The target was a DUF1292 domain-containing protein from Clostridiaceae.

Target sequence: MSEAFMVVENGKGEQVELELVDRLNIDSKEYVILSQMNSDDAFAYRIDEKNGKRKYSSIGAGAEFKKVFDAYVQKHEND

Starting nanobody (VHH), numbered sequentially along the chain: QVQLAESGGGLVQAGGSLRLSCAASGRSFRINVMGWFRQAPGKERDFVAGIMIGEGMEYYADSVKGRFTITRDNYKNTLYLQMDSLKPEDTAVYYCKGYVRRPGSTDPYPVWGQGTLVTVSS

This is the structural model for those sequences.
Amino acid sequence: MSEAFMVVENGKGEQVELELVDRLNIDSKEYVILSQMNSDDAFAYRIDEKNGKRKYSSIGAGAEFKKVFDAYVQKHEND
Amino acid sequence: QVQLAESGGGLVQAGGSLRLSCAASGRSFRINVMGWFRQAPGKERDFVAGIMIGEGMEYYADSVKGRFTITRDNYKNTLYLQMDSLKPEDTAVYYCKGYVRRPGSTDPYPVWGQGTLVTVSS
Repeated sequence: MSEAFMVVENGKGEQVELELVDRLNIDSKEYVILSQMNSDDAFAYRIDEKNGKRKYSSIGAGAEFKKVFDAYVQKHEND
Repeated sequence: QVQLAESGGGLVQAGGSLRLSCAASGRSFRINVMGWFRQAPGKERDFVAGIMIGEGMEYYADSVKGRFTITRDNYKNTLYLQMDSLKPEDTAVYYCKGYVRRPGSTDPYPVWGQGTLVTVSS
């Protein structure tokens, strides 16, 4: 059983454990793809620094996400 | 290990519709990213549509936007491609692809299905 990379709170106040799927660096920005434990459901976050602490910002389903998606596919194309 | 199996291909008139299915089977796997690709006679395999499973993060090749819809049924471990307003140019063998990983791993490997033929006649 893998350890959680992160624990977050969902909209119902429940703790949800996330495992790491991948890390990516794109255009000098750092990203992670995370998945709920025991699920295929995945999410992409940008890693920012705020007040000396790492902050994980959701990036939505726009051009920024497309860059992350393309980088993931390209990174693992021939694995 | 993990196998992907496409179905739903066939012969259809231009303007018609088909729905392709891709069933994933195996044990102890995670698939977070899947897609559909196609290969027309004499051409390279081209991207059609992709999905990051979860919040419905979907992307389409420009040539199919507005006509094709990618979806996933998590209970059946099945990926779908709904193809509407089909054109003769959509004629190809359609392949399902998944980036498969073991739980807890960041080291995925690609798995392809066998392909299903779609022929669109004018």

All structures and binding outcomes here were predicted from modeled complexes of target and binder, and none was measured.

## Round 1: G54D

G54, in the binder's CDR2, grazed the target's D41 and A42. Replacing it with aspartate was expected to hurt badly, and the complex could no longer be modeled reliably. The new carboxylate may have been repelled by the target's D40 and D41, or the loop may have needed glycine's flexibility.

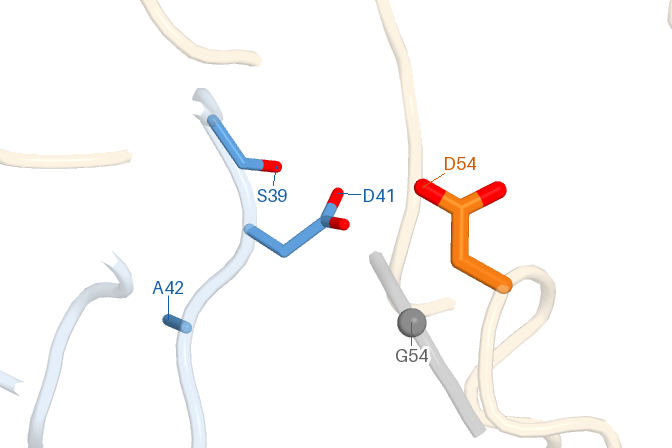
G54D beside target S39, D41 and A42, with the old side chain in gray, the new one in orange and target residues in blue. Each close-up shows one of several predicted models, with close polar atoms joined by dashes; a bond that most other predictions lack is treated as absent in the text.

## Round 2: I31N/S105L

I31 in CDR1 made a backbone hydrogen bond to the target's D40, while S105 in CDR3 brushed its L20 and V21. The double mutant ranked lower than the template. N31 kept the bond, L105 only skimmed L20, and the binder's R30 gained a hydrogen bond to the target's S39 backbone. These contacts did not explain the decline.

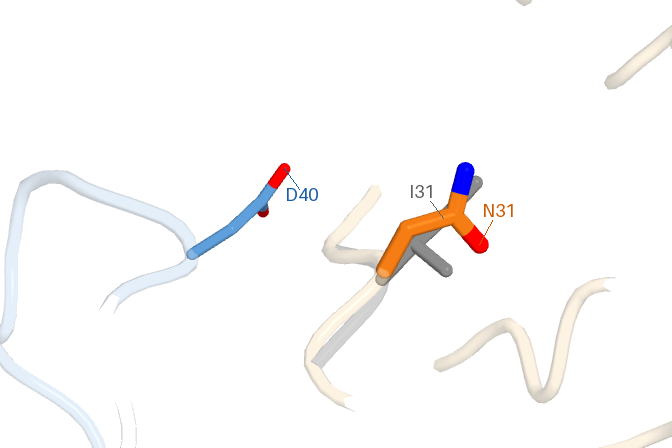
I31N next to the target's D40.

## Round 3: P110V

P110 in CDR3 rested against D79, the target's last residue. With valine there, predicted affinity increased, and this design became the template. V110 formed a backbone-to-backbone hydrogen bond with D79, and the binder's M52 gained contact with the target's F69. Unlike proline, valine has a backbone NH to donate, which may account for the gain.

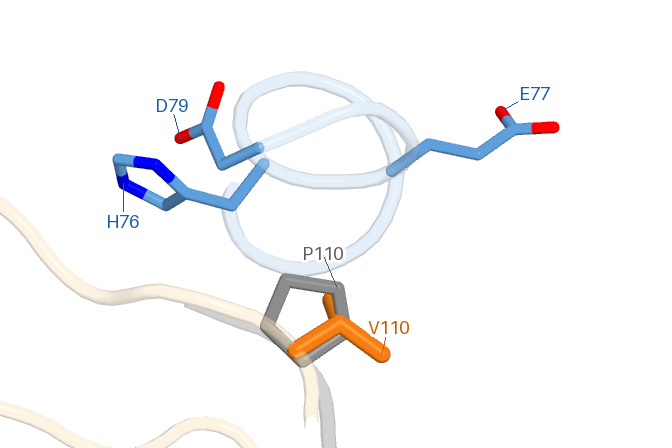
P110V with target H76, E77 and D79.

## Round 4: N32Y/M52T

N32 in CDR1 hydrogen-bonded to the target's S35 and D40 backbone and touched V21 and A42. M52 in CDR2 lay against the target's A42, F65 and F69. The pair came out far behind in the prediction, with no dependable binding arrangement. Tyrosine may have been too large for asparagine's polar niche, and threonine too short to reach the phenylalanines; either could have been responsible.

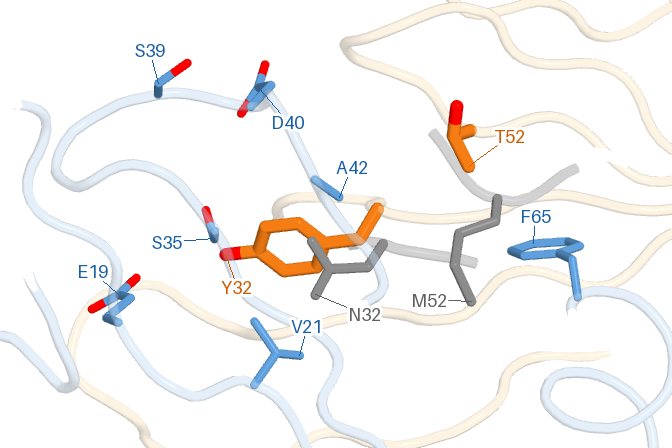
N32Y/M52T among target residues including S35, D40, A42 and F65.

## Round 5: V33A/Y99F

Both positions faced a target helix, V33 in CDR1 meeting F69 and Y72, and Y99 in CDR3 meeting Y72, V73 and H76. Predicted affinity decreased sharply, and the binder's placement became uncertain. Trimming valine could have left a hydrophobic gap, or the tyrosine hydroxyl could have mattered, but the two effects were not separated.

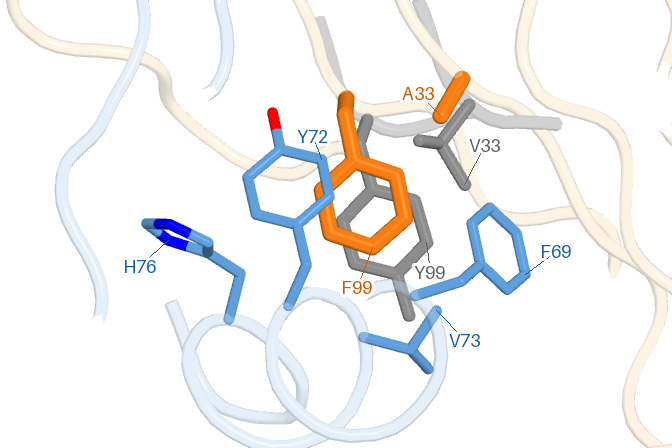
V33A/Y99F facing target F69, Y72, V73 and H76.

## Round 6: M52L/Y109E

M52 contacted the target's A42, F65 and F69, whereas Y109 in CDR3 scarcely reached D79. The mutant ranked about level with the template and was not kept. L52 traded F69 for F43, and E109 had no lasting contact. Elsewhere, the binder's F47 met F69, M57 met G60 and R101 hydrogen-bonded to S35, while N32 lost V21. Both mutations may have been neutral, or glutamate near the acidic end of the target may have canceled a gain from leucine.

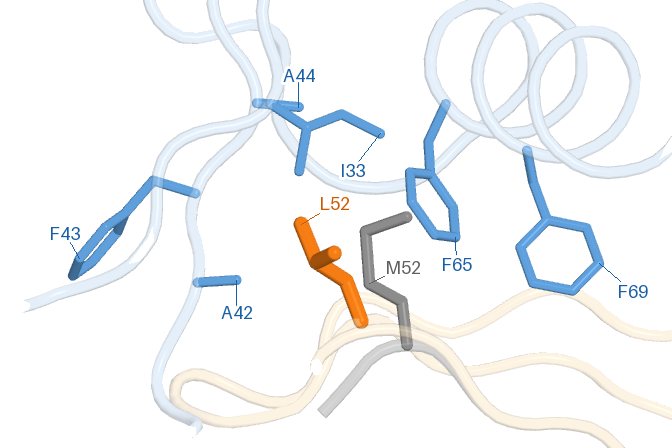
M52L near target residues including A42, F43, F65 and F69.

## Round 7: N32R/I51V

N32 held its hydrogen bonds to the target's S35 and D40, and I51 in CDR2 had marginal contact with F69. Together the mutations were expected to hurt severely, and no trustworthy complex emerged. A long arginine probably could not reproduce asparagine's short-range bonds, despite the acidic surroundings, although I51V may have contributed.

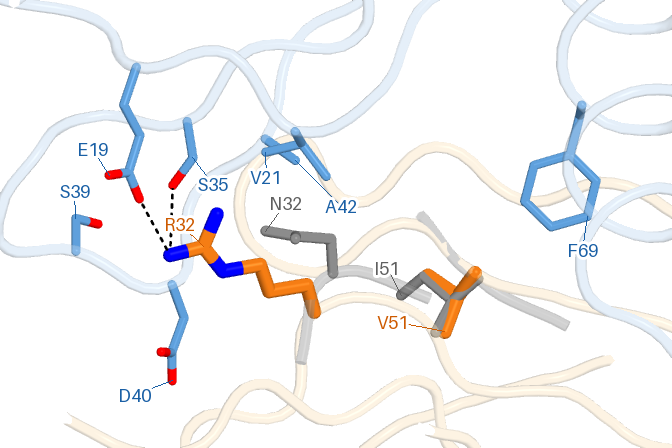
N32R/I51V with nearby target residues, including S35, D40, A42 and F69.

## Round 8: M57L

M57 in CDR2 sat against the target's A61 and F65. Leucine ranked lower. It touched the same two residues, so the contacts offered no clear reason; its branched shape may have fitted less comfortably in this version of the loop.

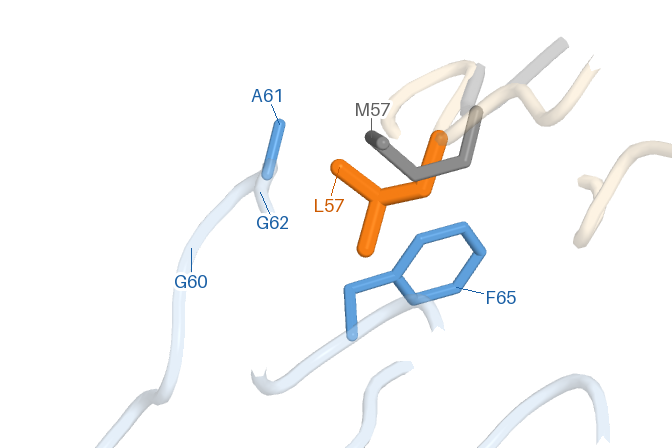
M57L beside target G60, A61, G62 and F65.

## Round 9: T106I

T106 in CDR3 leaned on L20 and V21 in a target strand. Predicted affinity decreased with isoleucine. I106 kept both partners and added none, suggesting that extra hydrophobic bulk did not make up for threonine's smaller size or its hydroxyl.

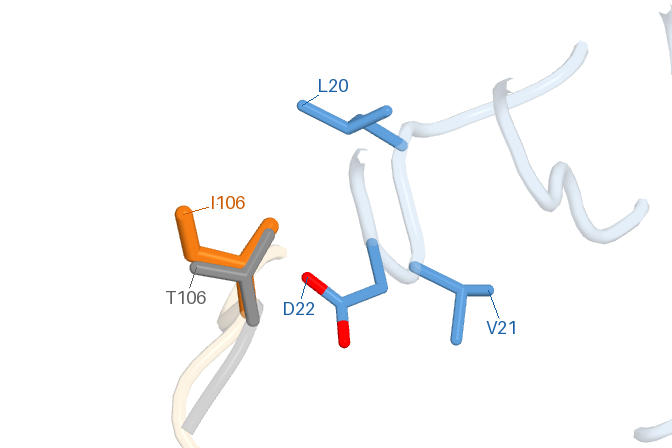
T106I along target L20, V21 and D22.

## Round 10: Y59W/Y99R

Y59 in CDR2 touched the target's K66 and F69, and Y99 covered Y72, V73 and H76 farther along the same helix. This combination ranked far lower, and its docking was unreliable. Tryptophan may have crowded the helix, while arginine replaced a well-seated ring with a flexible charge. The blame could not be assigned to either alone.

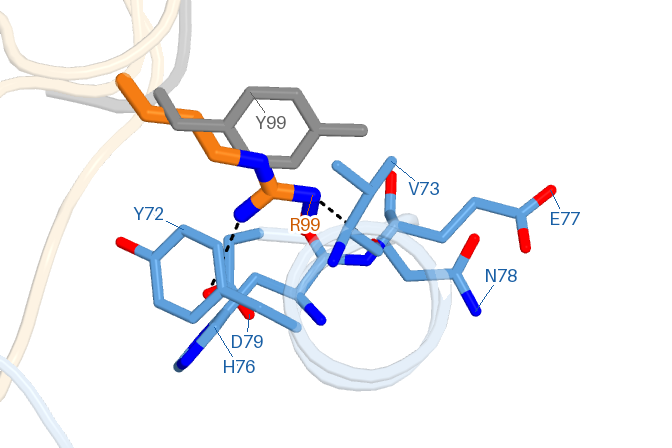
Y99R near target residues including Y72, V73 and H76.

## Round 11: M52L/Y59L

M52 lay on the target's A42, F65 and F69, and Y59 on K66 and F69. The two leucines came out ahead in the prediction and entered the template. L52 contacted A42, F43 and F65, while L59 kept both of tyrosine's partners and added F65. The shifts around the binder's F47, M57, R101 and N32 repeated those of round 6, so they probably followed from M52L. Leucines plausibly fitted more snugly around the target's F65, though neither mutation was tested alone.

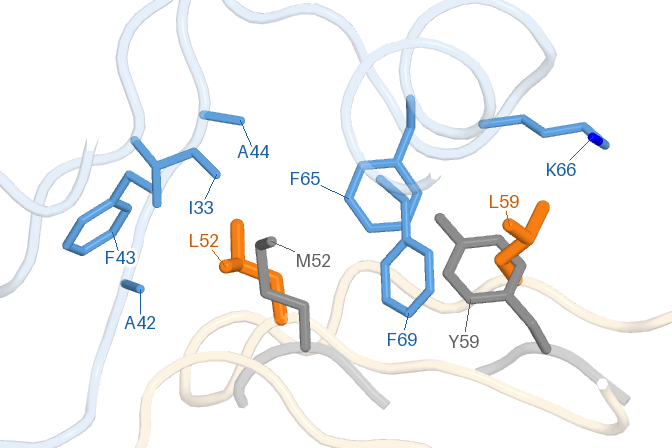
M52L/Y59L among target residues including A42, F43, F65, K66 and F69.

## Round 12: Y99T/Y109R

Y99 spanned the target's Y72, V73 and H76, and Y109 grazed D79. Predicted affinity decreased steeply. T99 retained only Y72, and R109 made no salt bridge, remaining at the fringe of D79. The binder's V110 gained contact with the target's E77, and its D107 moved away from the like-charged D79. Lost coverage of the helix seemed the likeliest cause, consistent with the other rounds that replaced Y99.

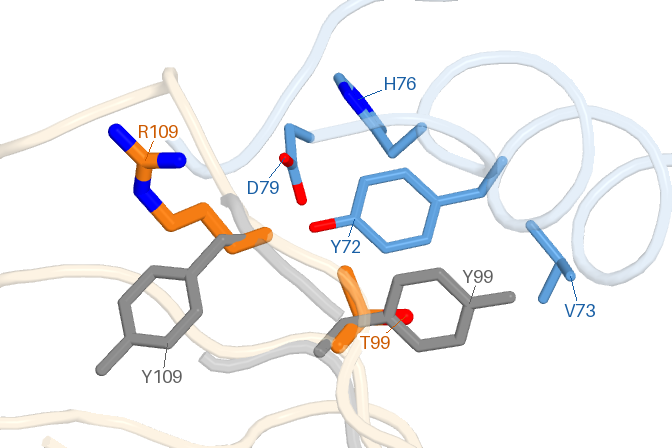
Y99T/Y109R with target Y72, V73, H76 and D79.

## Round 13: E55I

E55 in CDR2 rested on the target's F43. Isoleucine was expected to hurt. It still contacted F43 and found nothing new, so a more hydrophobic side chain apparently brought no advantage against this ring.

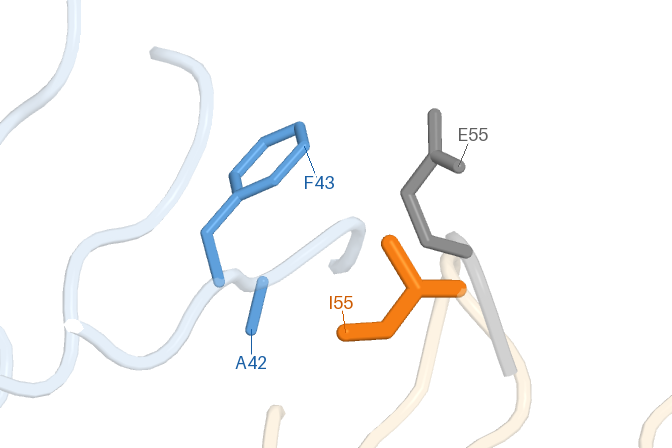
E55I beside target A42 and F43.

## Round 14: E55S/M57L

E55 touched the target's F43, and M57 touched G60 and F65. The double mutant ranked higher and became the template. S55 left F43 and only brushed A42, while L57 contacted I59, A61 and F65. M57L alone had ranked lower in round 8, so context appeared to matter. The small serine, or the leucines since added at 52 and 59, may have let L57 reach the target's I59. Removing a negative charge near an acidic target could also have helped, although that had not sufficed in E55I.

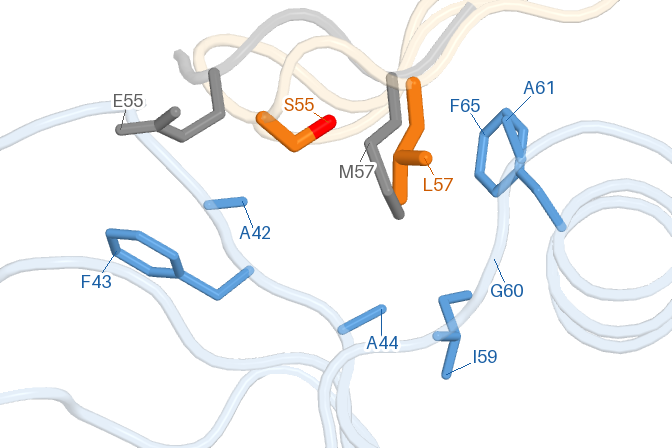
E55S/M57L near target residues including A42, F43, I59, A61 and F65.

## Round 15: N32V/T106R

N32 hydrogen-bonded to the target's S35 and D40 and touched A42, while T106 lay on L20 and V21. The mutant fell far behind in the prediction, without a credible bound position. Valine cannot make side-chain hydrogen bonds, so losing asparagine's was again a plausible cause. Arginine may also have been too bulky at 106.

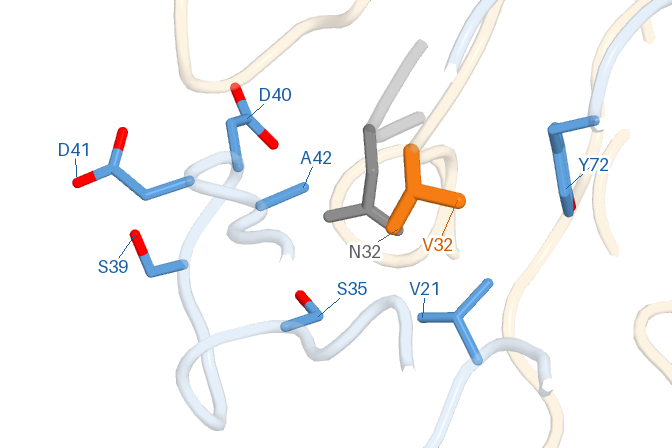
N32V among target residues including S35, D40 and A42.

## Round 16: S105V

S105 had only glancing contact with the target's L20 and V21. Valine ranked much lower. V105 made no persistent contact, and the binder's L57 lost the target's I59. Those changes hardly explained so large a drop. The CDR3 turn may have preferred a small polar residue, which would also fit the S105L result in round 2.

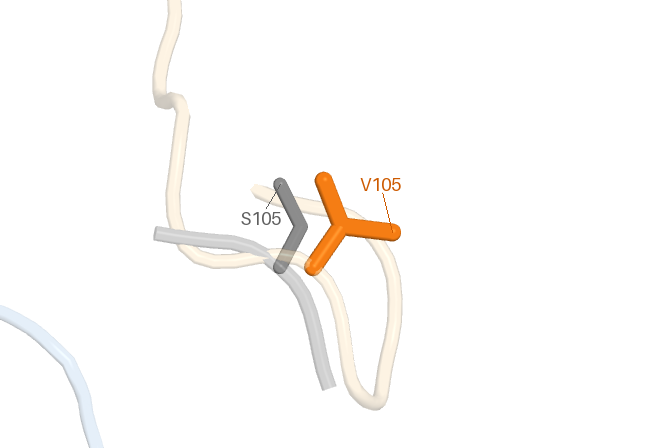
S105V, with no target residue close enough to be drawn.

## Round 17: S55F

S55 sat just within reach of the target's A42. Phenylalanine was expected to hurt considerably. F55 did contact the target's F43, but the binder's L57 traded I59 for G60, and its N74 lost a hydrogen bond to D41. The binder's R30 also left S39 and hydrogen-bonded to the M37 backbone. The ring probably displaced neighboring contacts worth more than the one it added.

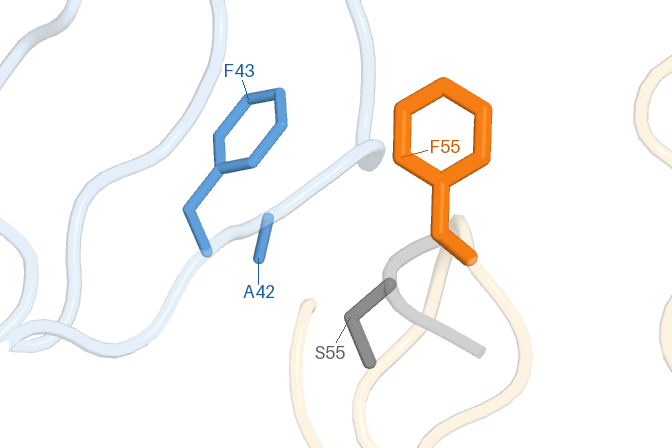
S55F beside target A42 and F43.

## Round 18: G104L

G104 in CDR3 made a backbone hydrogen bond to the target's E19. With leucine, predicted affinity decreased greatly. L104 kept that bond and touched E19 and M37, and the binder's R30 gained a salt bridge to E19. However, R30 lost S39, R101 lost its bond to S35, and L57 again exchanged I59 for G60. A side chain here may have strained the turn and shifted the binder despite the added contacts.

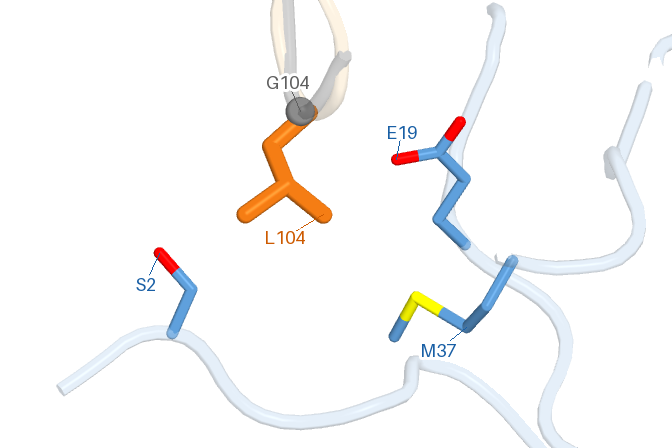
G104L with target S2, E19 and M37.

## The final design and what the target wants

The best design was the template from round 14, carrying M52L/E55S/M57L/Y59L/P110V. It ranked far higher than the starting nanobody, and its interface was predicted with confidence.

Final sequence: QVQLAESGGGLVQAGGSLRLSCAASGRSFRINVMGWFRQAPGKERDFVAGILIGSGLELYADSVKGRFTITRDNYKNTLYLQMDSLKPEDTAVYYCKGYVRRPGSTDPYVVWGQGTLVTVSS

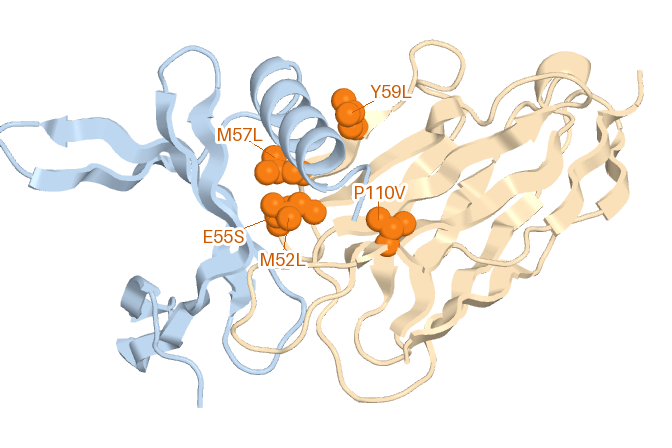
The whole final complex, with the target in pale blue, the binder in pale orange and the side chains that differ from the start as orange spheres.

The predictions favored medium-sized hydrophobic side chains around the target's F65 and F69. The binder's L52, L57 and L59 converged on F65, with V33, L59 and framework F47 covering F69. The leucines ranked higher only in combinations. Farther along that helix, Y99 covered the target's Y72, V73 and H76, and P108 also met H76. Every design that replaced Y99 ranked far lower, though each carried a second mutation.

The target's strands and acidic loop called for well-placed polar groups. The binder's N32 bonded to S35 and D40, and its replacements, also always paired, were all expected to hurt badly. In the final model, the binder's R72 and R101 formed salt bridges with D40 and E19, and N74 bonded to D41. The backbones of its I31, I53 and G104 bonded to D40, A42 and E19, respectively. Valine was favored over proline at 110, although its bond to D79 was not evident in the final model.

Elsewhere, the predictions favored small residues in the binder's loops: glycine at 54 and 104, serine at 55 and 105, and threonine at 106. They argued against aspartate at 54, next to the target's acidic loop, and against larger hydrophobic side chains at 55 and 104 to 106, even where these added contacts.